How does a small protein grip a site that is part exposed backbone, part oily patch and part charged surface? The antitoxin HicB from Actinomycetes offers the edge of a β-strand, which needs hydrogen-bond partners, beside a helix where hydrophobic side chains mix with serines and a glutamate.

The target sequence is: MTRHYKAEITREGRWWMIHIPELDALTQARRIDEINEMARSLIAISTGTPLAEVEVEVAGIVLPGVGDILAQAAHVEEIRHQAEEASRRAKNASEDCARALTKAGIPVRDIATLMHISPQRVSQLTASTP

The starting design, a 64-residue minibinder, is: MKKRKKIRVAGPLQGSEEEMKKFLLRHAAKKLKVSEDELESIYSGILEDENGNYWLEVIFKIKE

Here is the predicted structure of the unmutated complex.
Amino acid sequence: MTRHYKAEITREGRWWMIHIPELDALTQARRIDEINEMARSLIAISTGTPLAEVEVEVAGIVLPGVGDILAQAAHVEEIRHQAEEASRRAKNASEDCARALTKAGIPVRDIATLMHISPQRVSQLTASTP
Amino acid sequence: MKKRKKIRVAGPLQGSEEEMKKFLLRHAAKKLKVSEDELESIYSGILEDENGNYWLEVIFKIKE
């Protein structure tokens, strides 16, 4: 049965400090990518729970003068994901449009003018495998 | 409001136990918002995790 804990992270000097409020336990990591393993190890030795049965959610990463950077990073990632989705939709729409016009017999030069792209780009879009 | 009087701290033991204990004491004091002189160790032990790494575990208590 998996045990779930929250970790609160702060920065002290060159260390990431890891606090597990439920256990009132504290440990540290040098790199942010070590936080999960260090937190799980702390919980495992503190509770006698097998490491494989411990899961940790980082509830926040708070830096003085900056605030909770975990929330800020999550927002950036969501925006990046939305941009990637928009880019993919635009590419698909362009391919669909160029292929439909080609199927309708429209010359490459006219397709390029209609879509505001180069004739070379039209050829690339219609040469792509679906 | 519950006053926190003690805290468990632990860190990997890869060198001097005395240096790791000093490190743990410093951060325990910061977390409890007291000076290091206000803390005493009521437990100190070495534990082995599942990966074979050793940990120094200390429980600090605020002196009366």

The binder's first strand pairs with the target's strand edge, its first helix lies over the target's sheet, and its other two strands face the target's helix. All structures and binding effects here are model predictions, and experiments might show something different. Each mutant is made from, and compared with, the running best.

What happens to the starting design with H27N, K31R and W55F?

Predicted binding is reduced. In the binder's helix, H27N loses a hydrogen bond to target E12 and K31R loses one to target H19. On the third strand, F55 still meets target M38, S41 and I45. New contacts, including a salt bridge from binder K30 to target E12, apparently do not compensate, though no single mutation can be blamed.

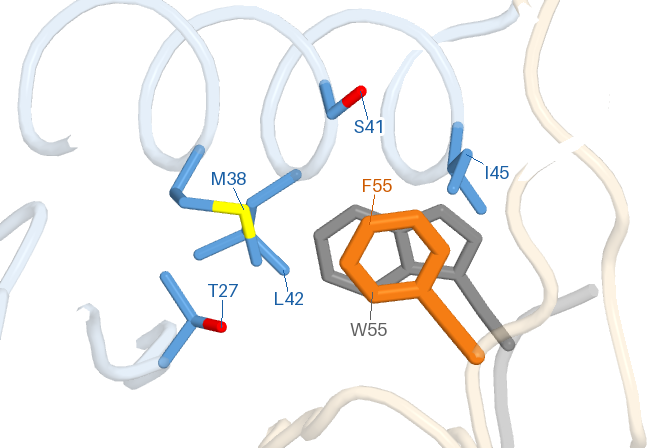
W55F, with the old side chain in gray, the new one in orange, and target residues including M38, S41 and I45 in blue. These views use one predicted model apiece and draw its polar contacts as dashes; the text follows the consensus of the predictions, so the two can differ.

What does W55Y do on its own?

Predicted affinity falls sharply, and the binder has no reliably modelled position on the target. Tryptophan's broad double ring covers target M38, S41 and I45. Tyrosine, smaller and tipped with a hydroxyl, probably suits this mostly nonpolar patch less well.

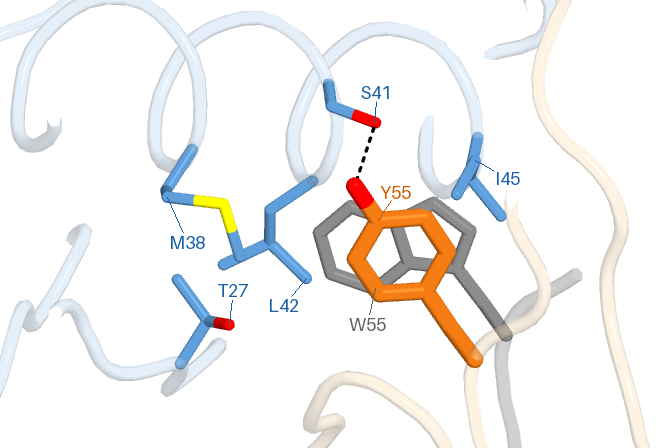
W55Y beside target T27, M38, S41, L42 and I45.

How do R8T, P12Q and E57D fare together?

They are predicted to impair binding severely, leaving no dependable complex to inspect. Beforehand, binder R8 pairs its backbone with target D24 and L26, binder P12 rests on target M38, and binder E57 grazes target S46. Losing proline's rigid, nonpolar ring could matter, but the causes cannot be separated.

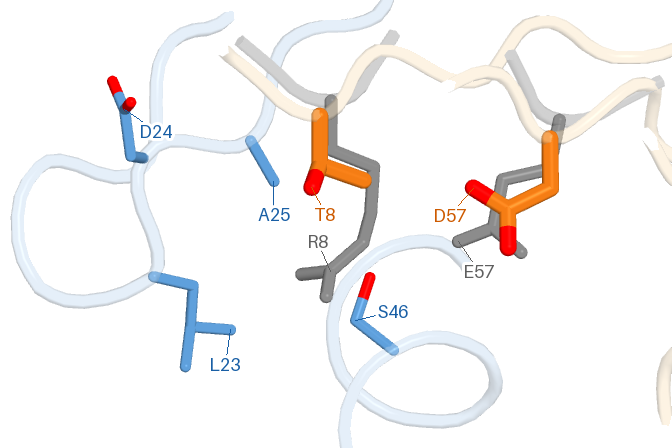
R8T and E57D with target L23, D24, A25 and S46.

What about E57Q?

Predicted binding is much stronger, and this mutant becomes the running best. Where the third-strand glutamate hardly reaches target S46, glutamine forms a hydrogen bond with it. Binder I7 also settles against target L26, while binder R4 loses its packing against target D24. A neutral amide is plausibly easier than a carboxylate to shield from water here.

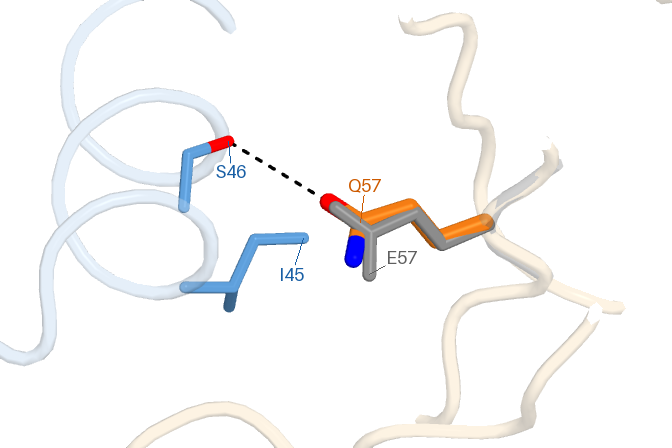
E57Q next to target I45 and S46.

What follows from I7L, F23K and N53R?

Predicted affinity rises, so all three join E57Q in the running best. On the third strand, R53 makes a salt bridge with target E37 and a hydrogen bond to target S41, where asparagine had no lasting contact. Binder L7 stays against target L26, and binder K23 meets target W15 and Q28 as phenylalanine did. The salt bridge is conspicuous, but the gain belongs to the group.

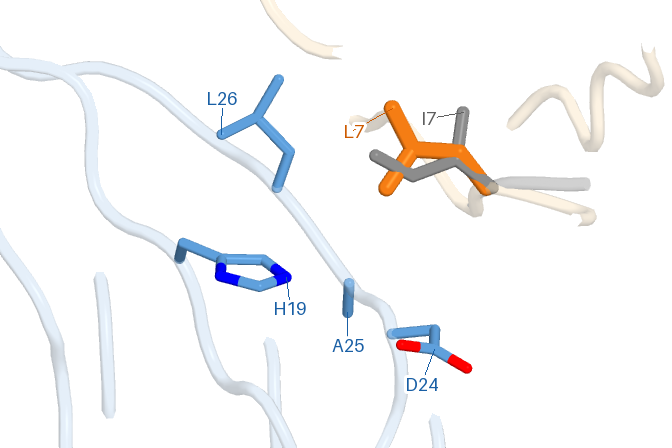
I7L among target H19, D24, A25 and L26.

How does the binder respond to K31M?

Predicted binding is essentially unchanged, and K31 stays. Methionine gives up the hydrogen bond to target H19 but still lies against target H19 and L26. This suggests that lysine's hydrocarbon stem does much of the work at this helix position.

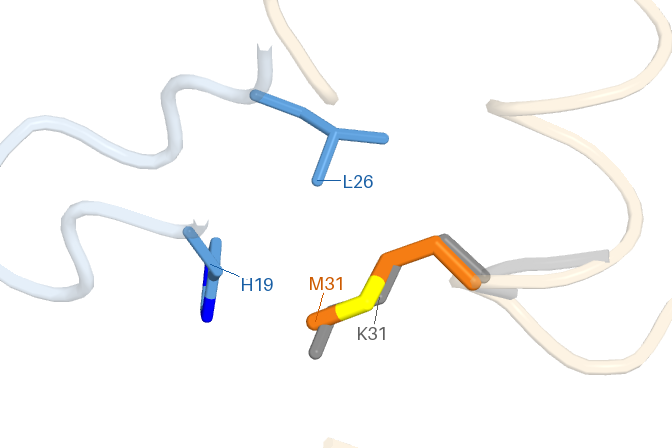
K31M beside target H19 and L26.

What is the effect of V9W, K30N and K31Q?

The combination is computed to be highly unfavorable. On the pairing strand, W9 extends beyond target L26 to M17 and Q28. In the helix, N30 gains a hydrogen bond to target E12, Q31 loses target H19, and binder K23 and H27 both leave target W15. The bulky tryptophan may be pushing the helix out of place.

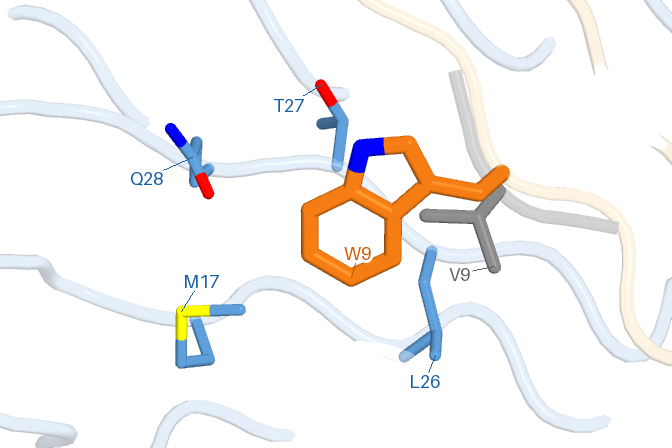
V9W with target M17, L26, T27 and Q28.

And L7G, K30H and K31R?

Predicted binding is far weaker. New polar contacts do form: binder H30 hydrogen-bonds to target E12, and binder R31 adds a salt bridge with target E8. However, glycine at binder position 7 removes the packing against target L26. That loss, together with glycine's poor tendency to form strands, may outweigh the additions.

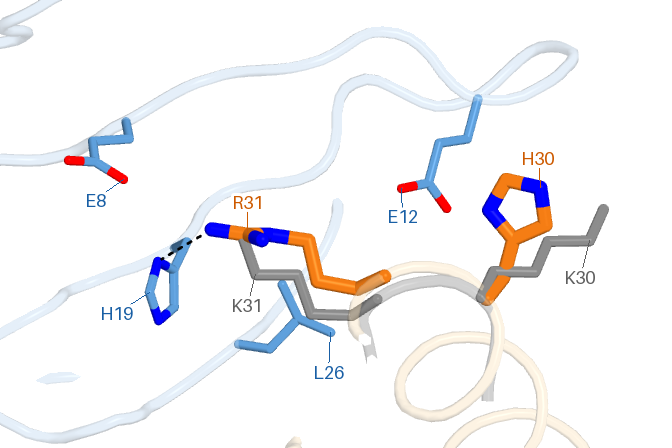
K31R and K30H with target E8, E12, H19 and L26.

Where do V9A, A10I and R53E lead?

Predicted affinity drops steeply. Binder I10 preserves the strand pairing and reaches target L42 and I45, but binder A9 only brushes target L26. R53E loses the bonds to target E37 and S41, and puts a negative charge at a position that faced a glutamate. Thinner packing and charge repulsion are both plausible causes.

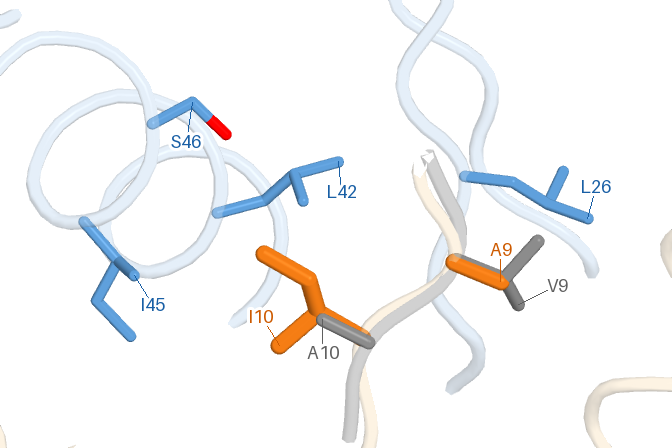
A10I and V9A with target L26, L42, I45 and S46.

What does G11L change?

Predicted binding stays about level, and the mutation is not kept. At this first-strand position, leucine fits against target T27 and Q28, which glycine scarcely reaches. Meanwhile, binder K23 and H27 lose target W15, and binder W55 loses target L42, so gains and losses may cancel.

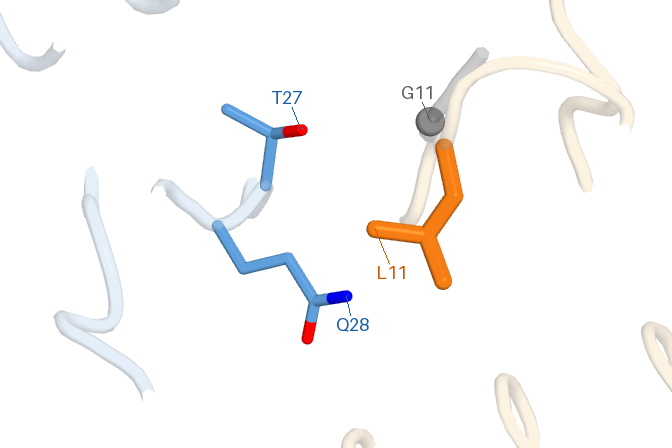
G11L next to target T27 and Q28.

How does a mutant with L7Y, R8K and E50L compare?

Its predicted binding is greatly reduced, and its placement on the target is uncertain. Two mutations alter the pairing strand, where binder L7 sits against target L26. The third removes a loop glutamate that touches target P50 and hydrogen-bonds to the backbone of target L51. A leucine side chain cannot make that bond, though any of the three could be responsible.

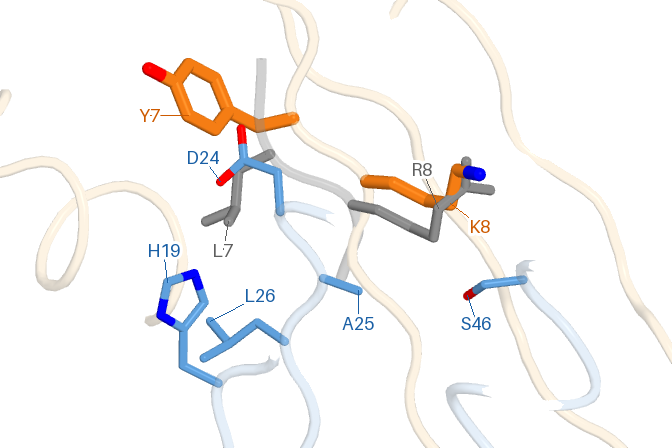
R8K and L7Y with target H19, D24, A25, L26 and S46.

What comes of K23L, R53N and I62V?

Predicted affinity hardly moves, and the running best stands. Binder L23 keeps target W15 but not Q28, which binder A10 and H27 now engage. Binder position 62 makes no consistent contact either way. R53N removes the bonds to target E37 and S41, so these seem dispensable, or at least replaceable by the new contacts.

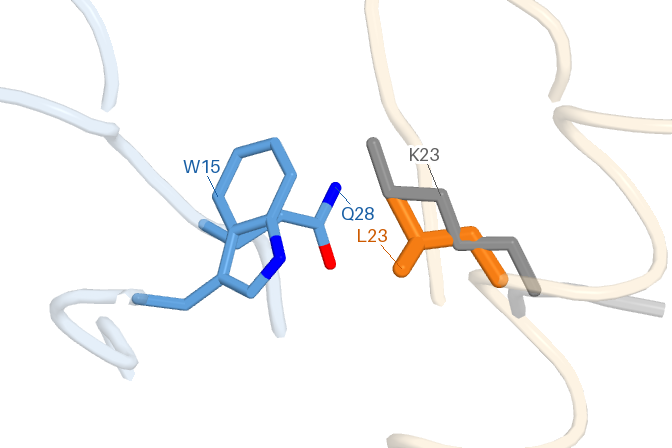
K23L beside target W15 and Q28.

What if the mutation is L47K?

It is computed to be roughly neutral and is not carried forward. Like leucine, lysine on the second strand leans on target I45, and it adds a hydrogen bond to that residue's backbone. Its stem probably stands in for leucine, while the new bond may gain little over bonding to water.

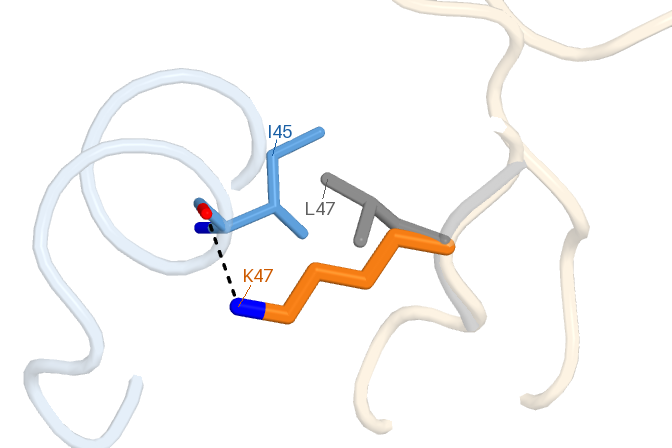
L47K next to target I45.

How does K30R affect the interface?

Predicted binding is about the same, so lysine remains. Both side chains reach from the binder's helix to target E12, and arginine adds a salt bridge. Surface ion pairs often repay little more than the cost of displacing water, which may be the case here.

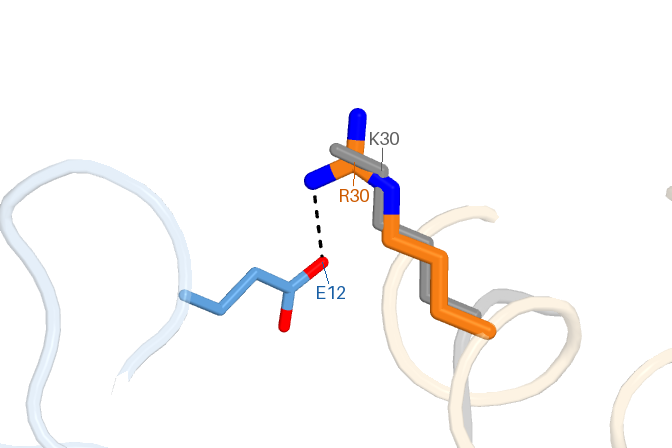
K30R next to target E12.

What does K5R do?

It leaves predicted binding effectively unchanged and is not adopted. Neither side chain at this loop position holds on to the target, and the charge is conserved. Binder L7 picks up a contact with target D24, without evident benefit.

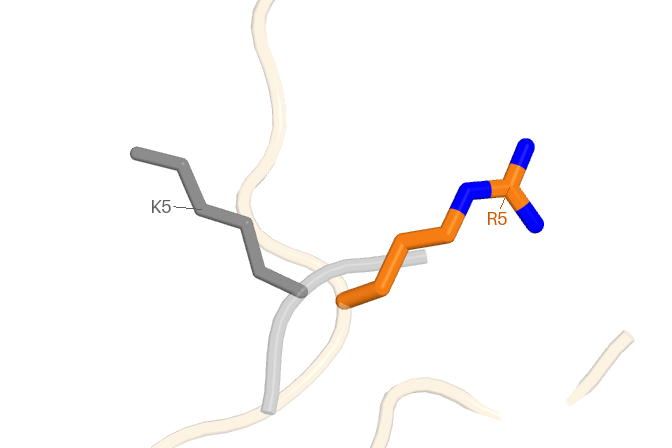
K5R, with no target residue near enough to be drawn.

What about E64D?

Predicted affinity holds steady, and E64 is retained. This exchanges one acid for another at the binder's C-terminus, where neither has a stable contact with the target.

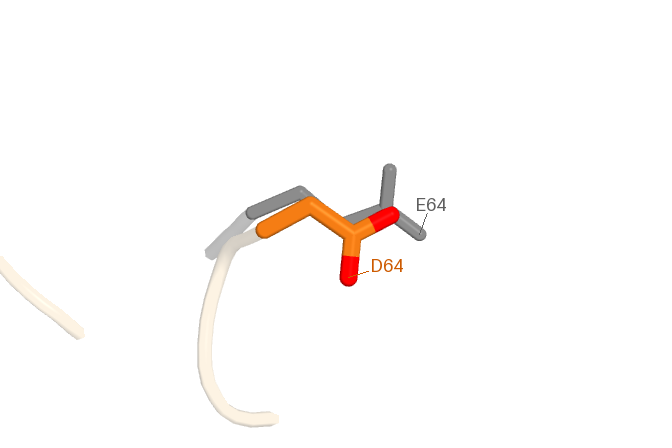
E64D, with no target residue close enough to show.

How does L47R fare?

No appreciable change in binding is predicted, and leucine stays. Arginine keeps the contact with target I45 and hydrogen-bonds to its backbone, as lysine does. Any benefit may be offset as binder D49 comes near the like-charged target E37 and binder K23 slips off target W15.

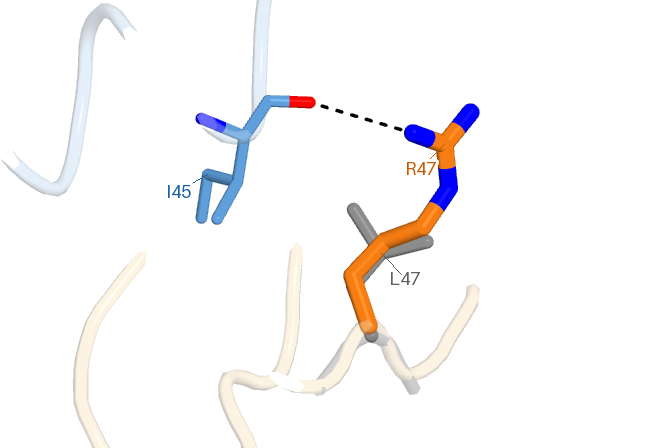
L47R beside target I45.

Which design is best overall?

It carries I7L, F23K, N53R and E57Q. Its predicted binding is much stronger than that of the starting design, and its interface is modelled with confidence.

Its sequence is: MKKRKKLRVAGPLQGSEEEMKKKLLRHAAKKLKVSEDELESIYSGILEDENGRYWLQVIFKIKE

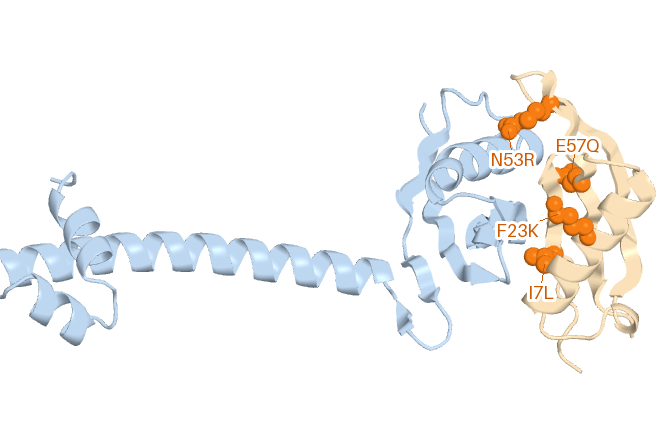
The whole final complex, with the target in pale blue, the binder in pale orange and the side chains that differ from the start as orange spheres.

So what does this target want from a binder?

The predictions favor a strand that pairs through the backbone of binder positions 8 and 10 with target D24 and L26, with medium aliphatic side chains at binder positions 7 and 9 covering target L26. Against the target's helix, they favor tryptophan at binder position 55 and glutamine over glutamate at 57. E57Q is the clearest single predicted gain, although its bond to target S46 is not a steady feature of the final complex, so removing the charge may matter more. The best design also keeps binder P12 against target M38, binder H27 bonded to target E12 and binder E50 at target L51, though none is tested alone.

Other binder positions look more forgiving. Position 31 accepts lysine or methionine, and 47 accepts leucine, lysine or arginine, all of which supply hydrocarbon for packing. Position 30 takes either lysine or arginine. In the combinations tried, 23 accepts lysine or leucine, and 53 arginine or asparagine.

The predictions argue against tyrosine at binder position 55. Less directly, because these mutations come in groups, they also argue against tiny or aromatic residues at 7 and 9 and an acid at 53. An extra hydrogen bond or salt bridge at the margin does not reliably improve predicted binding, so the favored designs keep the strand pairing and its hydrophobic packing intact.